# Substitution trials on a nanobody against an AraC-type domain

The target is an AraC-type DNA-binding domain-containing protein from Eubacteriales.

Target sequence: MMMYDDFIRRVHKHRTNPNLSMQIQKCVDYIEMNLDKKIVAEDLAALVGYTEYYLTHKFKEETGLSVTNYVKFAKVERAKVLLKSTPFSVREISEQLGFSTRNYFSAVFQQVTGKTPMEFRET

Starting nanobody, numbered sequentially along the chain: QVKLQESGGGLVQPGESLTLSCAVSVRIDGFYFVGWYRQAPGKQREMVASISRNGNLYYLDSVKGRFTVSRDNTKNTVKLQMNSLKPEDTAIYYCNALQLRLFSPEFYWGQGTQVTVSS

Predicted structure:
């Protein structure tokens, strides 16, 4: 299982001293700017002029994560910020982050962080 | 440097209306949300209204139906239309914007404008 801790380390590394190719950095920037939407590898491939197959290979090679897992973990990190910094309900946060349901959002959040969104807000 | 400047505050009687305006020194369409907070004496600062980059709206329950937040991305302004004002709306109102990075939220605040609704 790609570990959330490894995601955090890689994201911090890329923010301060990135080793990403120009194309993959563009994908990461796009993901960070568009976490309110559903993001799939096809969108990223089109963004940088790669085939989907080449994009998914290159993305994992350089970031250590599949596009799907990278987006999932990034959405959870944004959820943490929104939970601590705004009065938005868990339902509103799930919708803003493009999750299909509140229950799915809560399950993903708990799987990744070990806490429900409401429990996390109270810490 | 990001600067937010509020205007439009003042003293009004109950039932009257005010429009608050906030001029932002940078393009506002890049912020995660823009909006308004208020703080009354002895109370904690609270979000009154916000509008996200995607147009999603938030309103504090006590102002729903009376207040309207809007933005003009061309003029880089944020407005709060406040109708049917009540003495409990008396507070300093702050324009606010959130720039959201993955791990680095940055909140920007105006200096505040006083709204006083006489009793």
């Amino acid at each position: 299982m790609m570990m959330y801790d490894d995601f955090i380390r890689r994201v911090h590394k890329h923010r301060t001293n990135p080793n990403l190719s120009m194309q993959i950095q563009k994908c990461v920037d796009y993901i960070e700017m568009n976490l309110d939407k559903k993001i799939v590898a096809e969108d990223l491939a089109a963004l940088v002029g790669y085939t989907e197959y080449y994009l998914t290979h290159k993305f994992k090679e350089e970031t250590g994560l599949s596009v799907t897992n990278y987006v999932k973990f990034a959405k959870v990190e944004r959820a943490k910020v929104l939970l601590k910094s705004t009065p938005f309900s868990v339902r509103e946060i799930s919708e803003q982050l493009g999750f299909s349901t509140r229950n799915y959002f809560s399950a993903v959040f708990q799987q990744v962080t070990g806490k429900t969104p409401m429990e996390f807000r109270e810490t | 440097q990001v600067k937010l400047q509020e205007s439009g505050g003042g003293l009004v009687q109950p039932g009257e209306s005010l429009t608050l305006s906030c001029a932002v020194s940078v393009r506002i369409d890049g912020f995660y949300f823009v909006g308004w907070y208020r703080q009354a004496p002895g109370k904690q600062r609270e979000m009154v209204a916000s509008i996200s980059r995607n147009g999603n709206l938030y309103y504090l329950d006590s102002v729903k139906g009376r207040f309207t937040v809007s933005r003009d991305n061309t003029k880089n302004t944020v407005k709060l239309q406040m109708n049917s004002l009540k003495p409990e709306d008396t507070a300093i109102y702050y324009c606010n914007a959130l720039q959201l990075r993955l791990f680095s939220p940055e909140f920007y605040w105006g200096q505040g404008t006083q709204v006083t609704v006489s009793s």

Every structure here, and every gain, loss or tie, is computed rather than measured.

## Trial 1: p.Tyr58Thr

The predicted interface with p.Tyr58Thr is worse than that of the starting design, which remains the parent sequence. Binder Tyr58, in CDR2, rests against target loop residues Pro87 and Phe88. With threonine, the nanobody cannot be placed reliably, perhaps because a short side chain cannot cover those two rings.

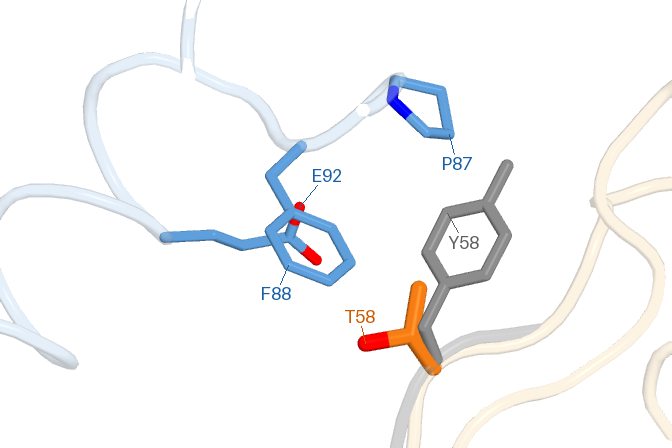
Close-up of p.Tyr58Thr overlaid on the parent pose, with the old side chain gray, the new one orange, and target Pro87, Phe88 and Glu92 blue. Here and below, any dashes link polar atoms that lie close in one sampled model; the text counts only contacts that most of the models share.

## Trial 2: p.Ser52Ile and p.Asn56Arg

Here p.Ser52Ile and p.Asn56Arg are examined, and predicted binding is enhanced. In CDR2, Ser52 has no consistent partner and Asn56 only grazes target Gln96. The new Ile52 lies against target Phe88 and Gln96, while Arg56 forms a salt bridge with target Glu95. Binder Arg53 also picks up target Met33. Added nonpolar surface and charge pairing may both help, and the two substitutions are carried forward.

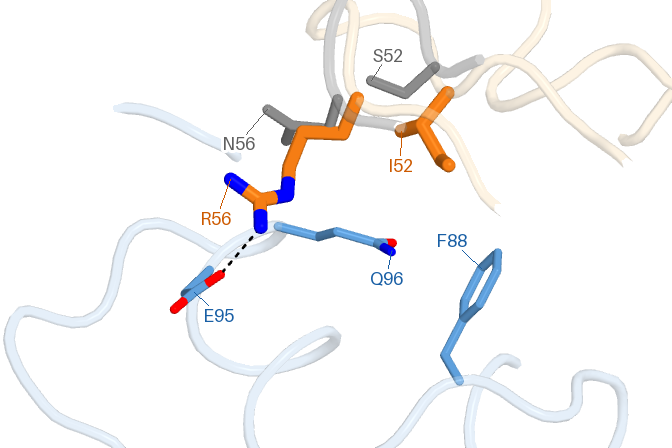
The p.Ser52Ile and p.Asn56Arg sites with target Phe88, Glu95 and Gln96.

## Trial 3: p.Gly30Tyr and p.Phe107Gly

In this trial, p.Gly30Tyr and p.Phe107Gly are predicted to render the binder less sticky toward the target. CDR1 position 30 makes no lasting contact as either residue. In CDR3, Gly107 gives up the packing of Phe107 against target Ser85. Elsewhere, binder Asn54 gains a hydrogen bond to target Asp36, and binder Tyr58 loses target Pro87. The missing ring or a looser CDR3 could be responsible, but neither substitution is isolated. Both are dropped.

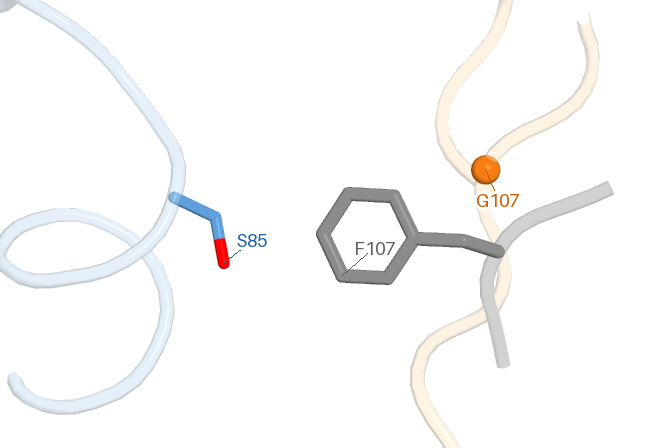
The p.Phe107Gly site beside target Ser85.

## Trial 4: p.Tyr58Gly and p.Leu102Tyr

Where p.Tyr58Gly and p.Leu102Tyr are made, predicted affinity falls steeply. In the parent sequence, Tyr58 covers target Pro87 and Phe88. Leu102, in CDR3, meets target Val11, Glu32 and Ala74, with a backbone hydrogen bond to Glu32. The variant has no dependable bound arrangement, so its contacts cannot show which change matters. Neither is kept.

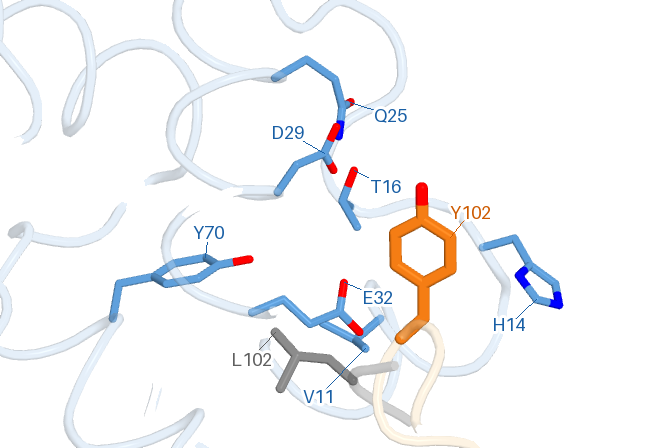
The p.Leu102Tyr site among target residues including Val11, Gln25, Asp29 and Glu32.

## Trial 5: p.Tyr58Arg and p.Leu102Phe

Due to p.Tyr58Arg and p.Leu102Phe, the modelled interaction is undermined. Binder Arg58 keeps target Phe88 and trades Pro87 for a salt bridge with Glu92. Binder Phe102 leans on target Arg15, abandoning the leucine's contacts, and binder Leu100 loses its backbone hydrogen bond to target Arg78. The new salt bridge apparently does not offset the losses, and the parent sequence stands.

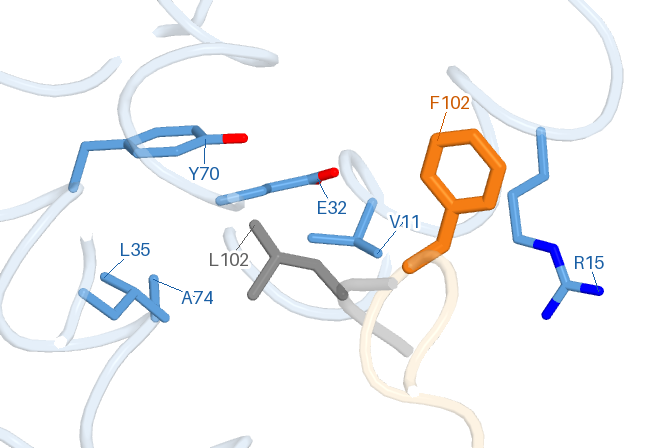
The p.Leu102Phe site with target residues including Val11, Arg15, Glu32 and Ala74.

## Trial 6: p.Arg53Gln and p.Tyr58Pro

The predicted interface with p.Arg53Gln and p.Tyr58Pro is far worse than that of the parent sequence. CDR2 Arg53 touches target Met33 but sits near the like charge of target Arg78, so glutamine could in principle relieve repulsion. Proline, however, removes the aromatic ring facing target Pro87 and Phe88 and may distort the backbone. No trustworthy complex emerges to test either idea, and both substitutions are discarded.

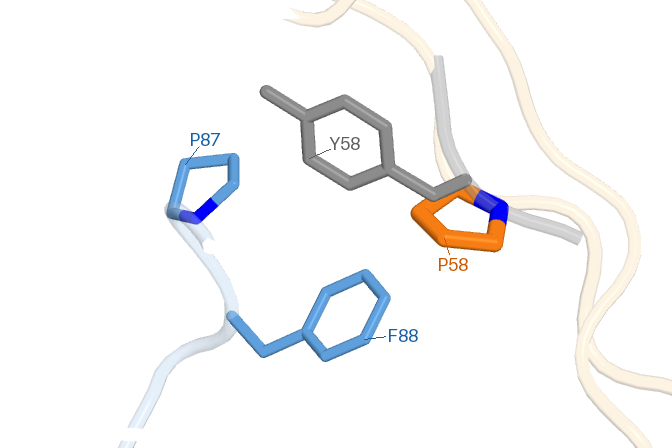
An overlay of p.Tyr58Pro on the parent pose, with target Pro87 and Phe88.

## Trial 7: p.Leu98Phe

Here p.Leu98Phe is examined, and predicted binding is essentially unaffected. CDR3 Leu98 only brushes target Leu82, and phenylalanine brushes Val81 as well, while binder Arg53 loses target Met33. The position seems too peripheral for the larger ring to add useful packing, so leucine stays.

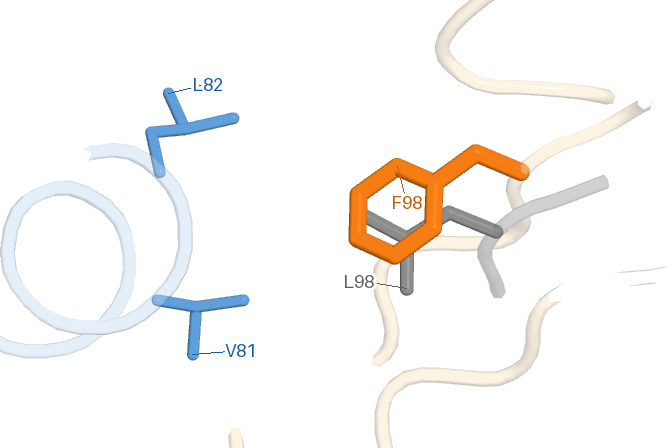
The p.Leu98Phe site near target Val81 and Leu82.

## Trial 8: p.Phe33Lys and p.Tyr58Phe

Together, p.Phe33Lys and p.Tyr58Phe are predicted to render the binder far less sticky. CDR1 Phe33 sits against target Thr86 and Phe88, on the same loop that binder Tyr58 contacts. The variant finds no convincing placement and is set aside. Putting a charge against this loop seems more disruptive than removing a hydroxyl, though the pair cannot be separated.

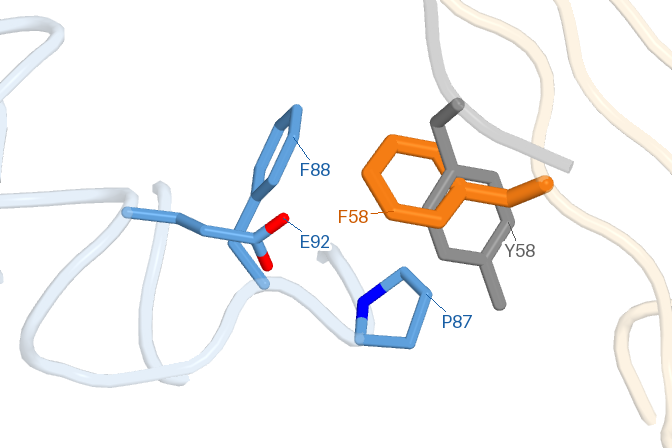
The p.Tyr58Phe site with target Pro87, Phe88 and Glu92.

## Trial 9: p.Leu100Ile

Where p.Leu100Ile is made, predicted affinity climbs. This CDR3 residue keeps its packing with target helix residues Arg78 and Val81, but loses Leu82 and the backbone hydrogen bond to Arg78. Binder Arg56 gains target Gln96, while binder Tyr58 and Leu102 lose target Pro87 and Ala74, respectively. The contacts do not explain the gain, although branching nearer the backbone might steady the loop. Ile100 joins the parent sequence.

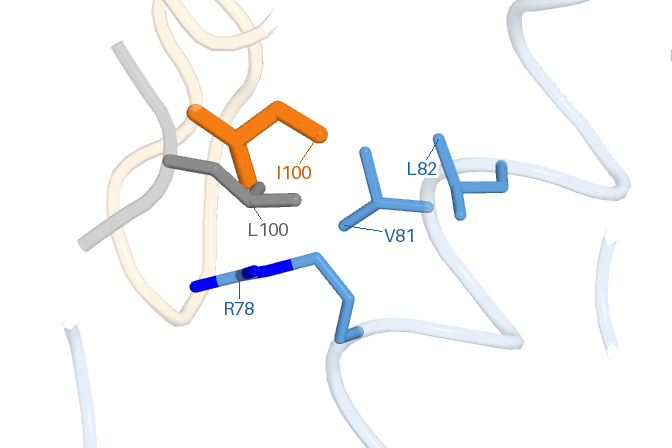
The p.Leu100Ile site with target Arg78, Val81 and Leu82.

## Trial 10: p.Tyr32Lys and p.Phe103Ile

Due to p.Tyr32Lys and p.Phe103Ile, the computed interaction is severely undermined. CDR1 Tyr32 lies along target Arg78 and Leu82 and hydrogen-bonds to Gln96, while CDR3 Phe103 contacts target Val11 and Glu77. The variant cannot be positioned with confidence. Lysine may be repelled by target Arg78, and isoleucine may fill the ring's space poorly. Neither is retained.

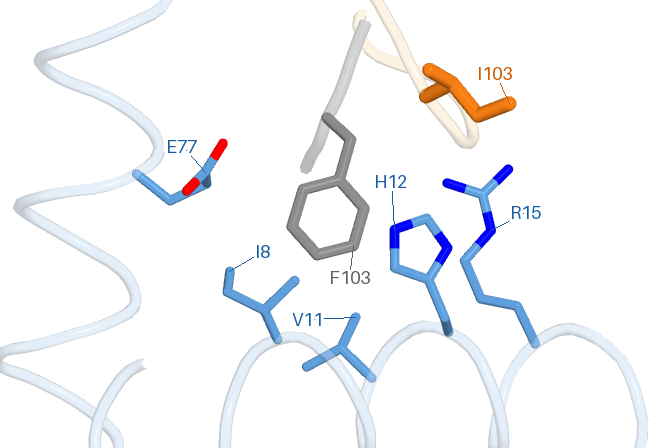
An overlay of p.Phe103Ile on the parent pose, with target residues including Ile8, Val11 and Glu77.

## Trial 11: p.Leu102Tyr

The predicted interface with p.Leu102Tyr is better than that of the parent sequence. Binder Leu102 by now only skims target Val11, Arg15 and Glu32. Tyrosine packs against these and Val28, hydrogen-bonds to Gln25 and Asp29, and makes a backbone hydrogen bond to Glu32. Binder Arg56 also gains a salt bridge with target Glu92.

A ring with a polar tip appears to suit this mixed surface, and Tyr102 is adopted. This points to p.Tyr58Gly as the liability in trial 4, although the parent sequence differs.

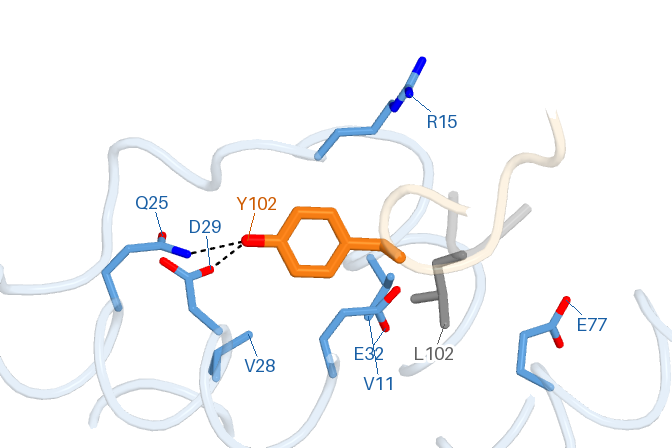
The p.Leu102Tyr site with target residues including Arg15, Gln25, Asp29 and Glu32.

## Trial 12: p.Phe33Tyr and p.Tyr102His

Here p.Phe33Tyr and p.Tyr102His are examined, and predicted binding is enhanced. Binder Tyr33 keeps target Phe88 but loses Thr86. Binder His102 retains only the backbone hydrogen bond to target Glu32, and the bridge from binder Arg56 to target Glu92 disappears. These sparser contacts do not account for the improvement, and neither substitution can be credited alone. Both enter the parent sequence.

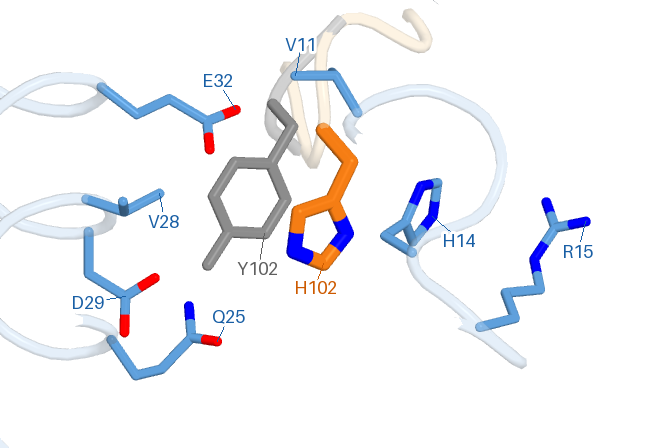
The p.Tyr102His site with target residues including Arg15, Gln25, Asp29 and Glu32.

## Trial 13: p.Arg101Tyr

In this trial, p.Arg101Tyr is predicted to leave the binder about as sticky as before. CDR3 Arg101 grazes target Glu32, and tyrosine makes similarly faint contact with target Arg15, Thr16 and Glu32. Binder Arg56 adds a hydrogen bond to the backbone of target Glu95, without evident benefit. Position 101 probably lies at the rim, and arginine remains.

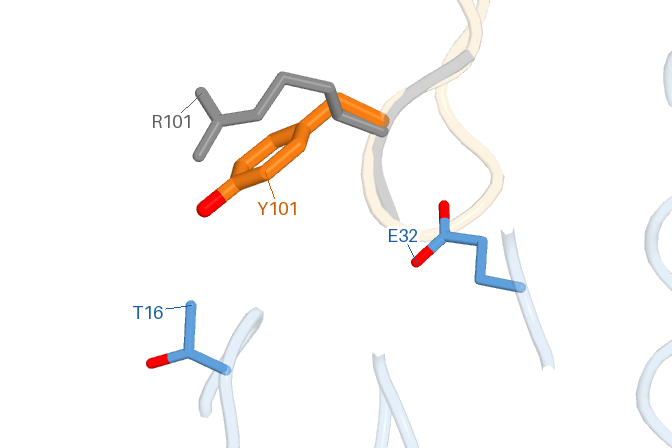
The p.Arg101Tyr site near target Thr16 and Glu32.

## Trial 14: p.Gly30Ile

Where p.Gly30Ile is made, predicted affinity is roughly preserved. Binder Gly30 lightly touches target Met33, whereas isoleucine finds no regular partner, suggesting that a side chain here contributes little. Binder His102 gains a hydrogen bond to the backbone of target Arg15. The parent sequence keeps glycine.

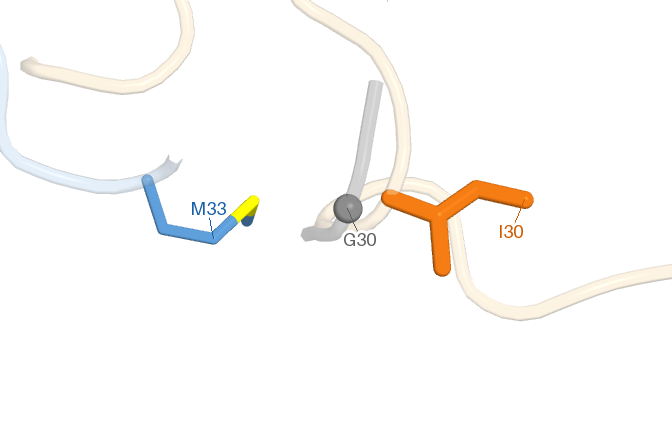
The p.Gly30Ile site near target Met33.

## Trial 15: p.Tyr32Ser and p.Phe103Glu

Due to p.Tyr32Ser and p.Phe103Glu, the modelled interaction is greatly weakened. Binder Phe103 now nestles among target Phe7, Val11, Ala74 and Glu77, so glutamate would bring a negative charge into a largely nonpolar site beside another acid. Serine is probably too short to replace binder Tyr32 against target Arg78, Leu82 and Gln96. No reliable bound structure is available to confirm either inference, and the pair is rejected.

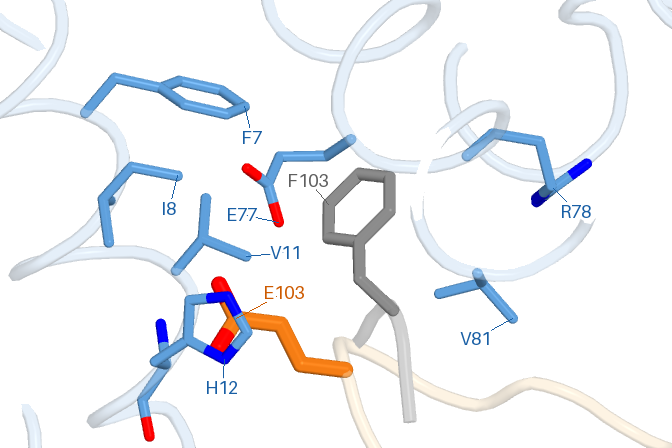
An overlay of p.Phe103Glu on the parent pose, with target residues including Phe7, Val11 and Glu77.

## Trial 16: p.His102Tyr and p.Pro105Ala

The predicted interface with p.His102Tyr and p.Pro105Ala is worse than that of the parent sequence. Binder Tyr102 recovers packing with target Arg15, Val28 and Glu32 and hydrogen bonds to Gln25 and Asp29. In CDR3, however, Ala105 scarcely reaches target Val81, which Pro105 presses against. The extra contacts at position 102 bring no net advantage, and neither substitution is kept.

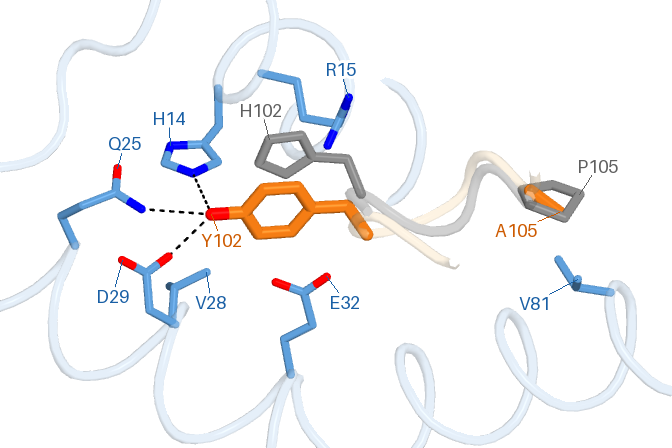
The p.His102Tyr and p.Pro105Ala sites with target residues including Gln25, Asp29, Glu32 and Val81.

## Trial 17: p.Gly30Ile and p.Pro105Ala

Here p.Gly30Ile and p.Pro105Ala are examined, and predicted binding is diminished. Binder Ile30 again lacks a partner, and Ala105 merely skims target Val81 and Ser85. Binder His102 loses its backbone hydrogen bond to target Glu32, and binder Phe103 loses target Ala74. Since p.Gly30Ile alone is neutral, p.Pro105Ala is the likely cause, perhaps because proline both supplies packing and holds CDR3 in shape. The parent sequence is unchanged.

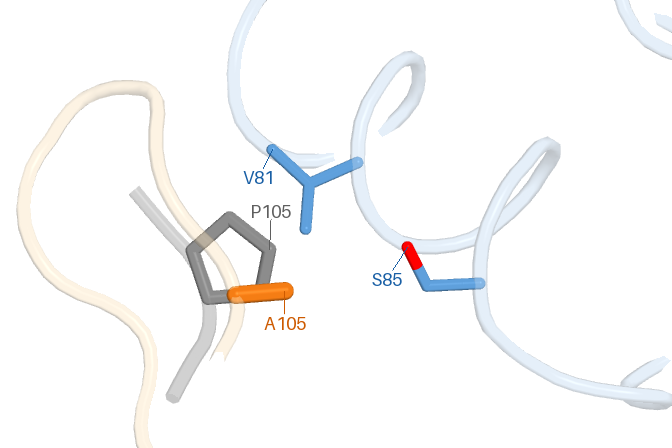
The p.Pro105Ala site with target Val81 and Ser85.

## Trial 18: p.Ile100Lys

In this trial, p.Ile100Lys is predicted to render the binder much less sticky. Binder Ile100 rests on target Arg78 and Val81, and with lysine no credible complex is found. A positive charge is probably unwelcome beside an arginine and a nonpolar valine, so isoleucine stays.

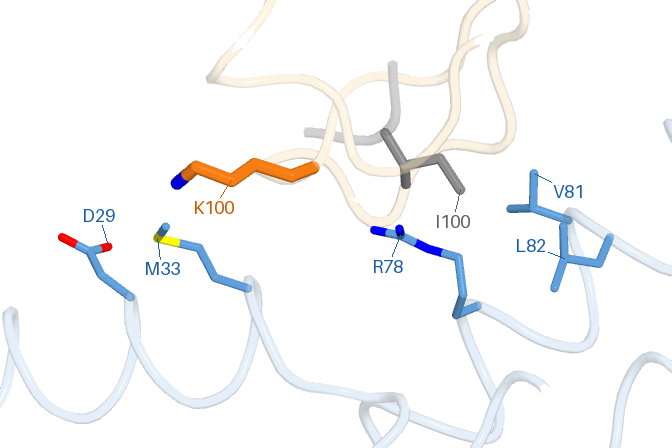
The p.Ile100Lys site with target residues including Arg78, Val81 and Leu82.

## The resulting design

The best design is that of trial 12, carrying p.Phe33Tyr, p.Ser52Ile, p.Asn56Arg, p.Leu100Ile and p.Leu102His. Its predicted binding is far better than that of the starting design, and its interface is modelled with moderate confidence.

Final sequence: QVKLQESGGGLVQPGESLTLSCAVSVRIDGFYYVGWYRQAPGKQREMVASIIRNGRLYYLDSVKGRFTVSRDNTKNTVKLQMNSLKPEDTAIYYCNALQIRHFSPEFYWGQGTQVTVSS

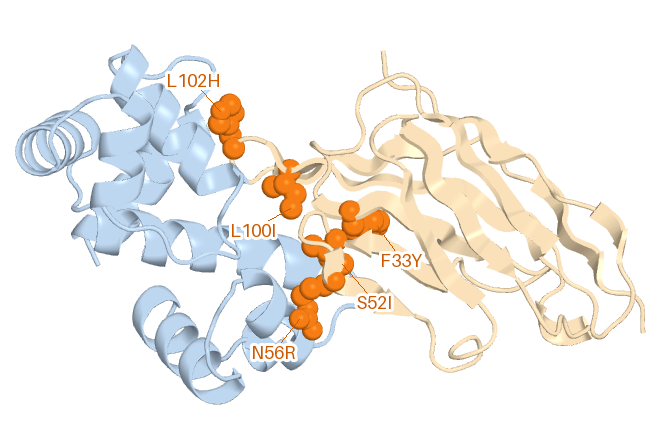
The whole final complex, with the target pale blue, the binder pale orange and side chains that differ from the start as orange spheres.

## What this target wants from a binder

Around target Pro87 and Phe88, the predictions favor aromatic and nonpolar cover from binder Tyr33, Met47, Ile52 and Tyr58. Every variant replacing Tyr58 fares worse, though only threonine is tested alone. Nearby, binder Arg56, favored together with Ile52, complements target Glu95.

Along the target helix bearing Arg78, Val81 and Leu82, they favor binder Tyr32, a branched nonpolar Ile100 and a rigid Pro105. Binder Phe103 occupies the adjoining site by target Phe7 and Val11, although it and Tyr32 are only ever changed together. Binder position 102 suits a polar ring: tyrosine helps alone, and histidine does better when accompanied by Tyr33.

The predictions disfavor lysine at binder position 100 and variants that strip the aromatic rings from positions 32, 33, 58, 103 or 107, with most of that evidence coming from paired changes. The single substitutions at peripheral positions 30, 98 and 101 make little difference, and added contacts alone do not guarantee stronger predicted binding.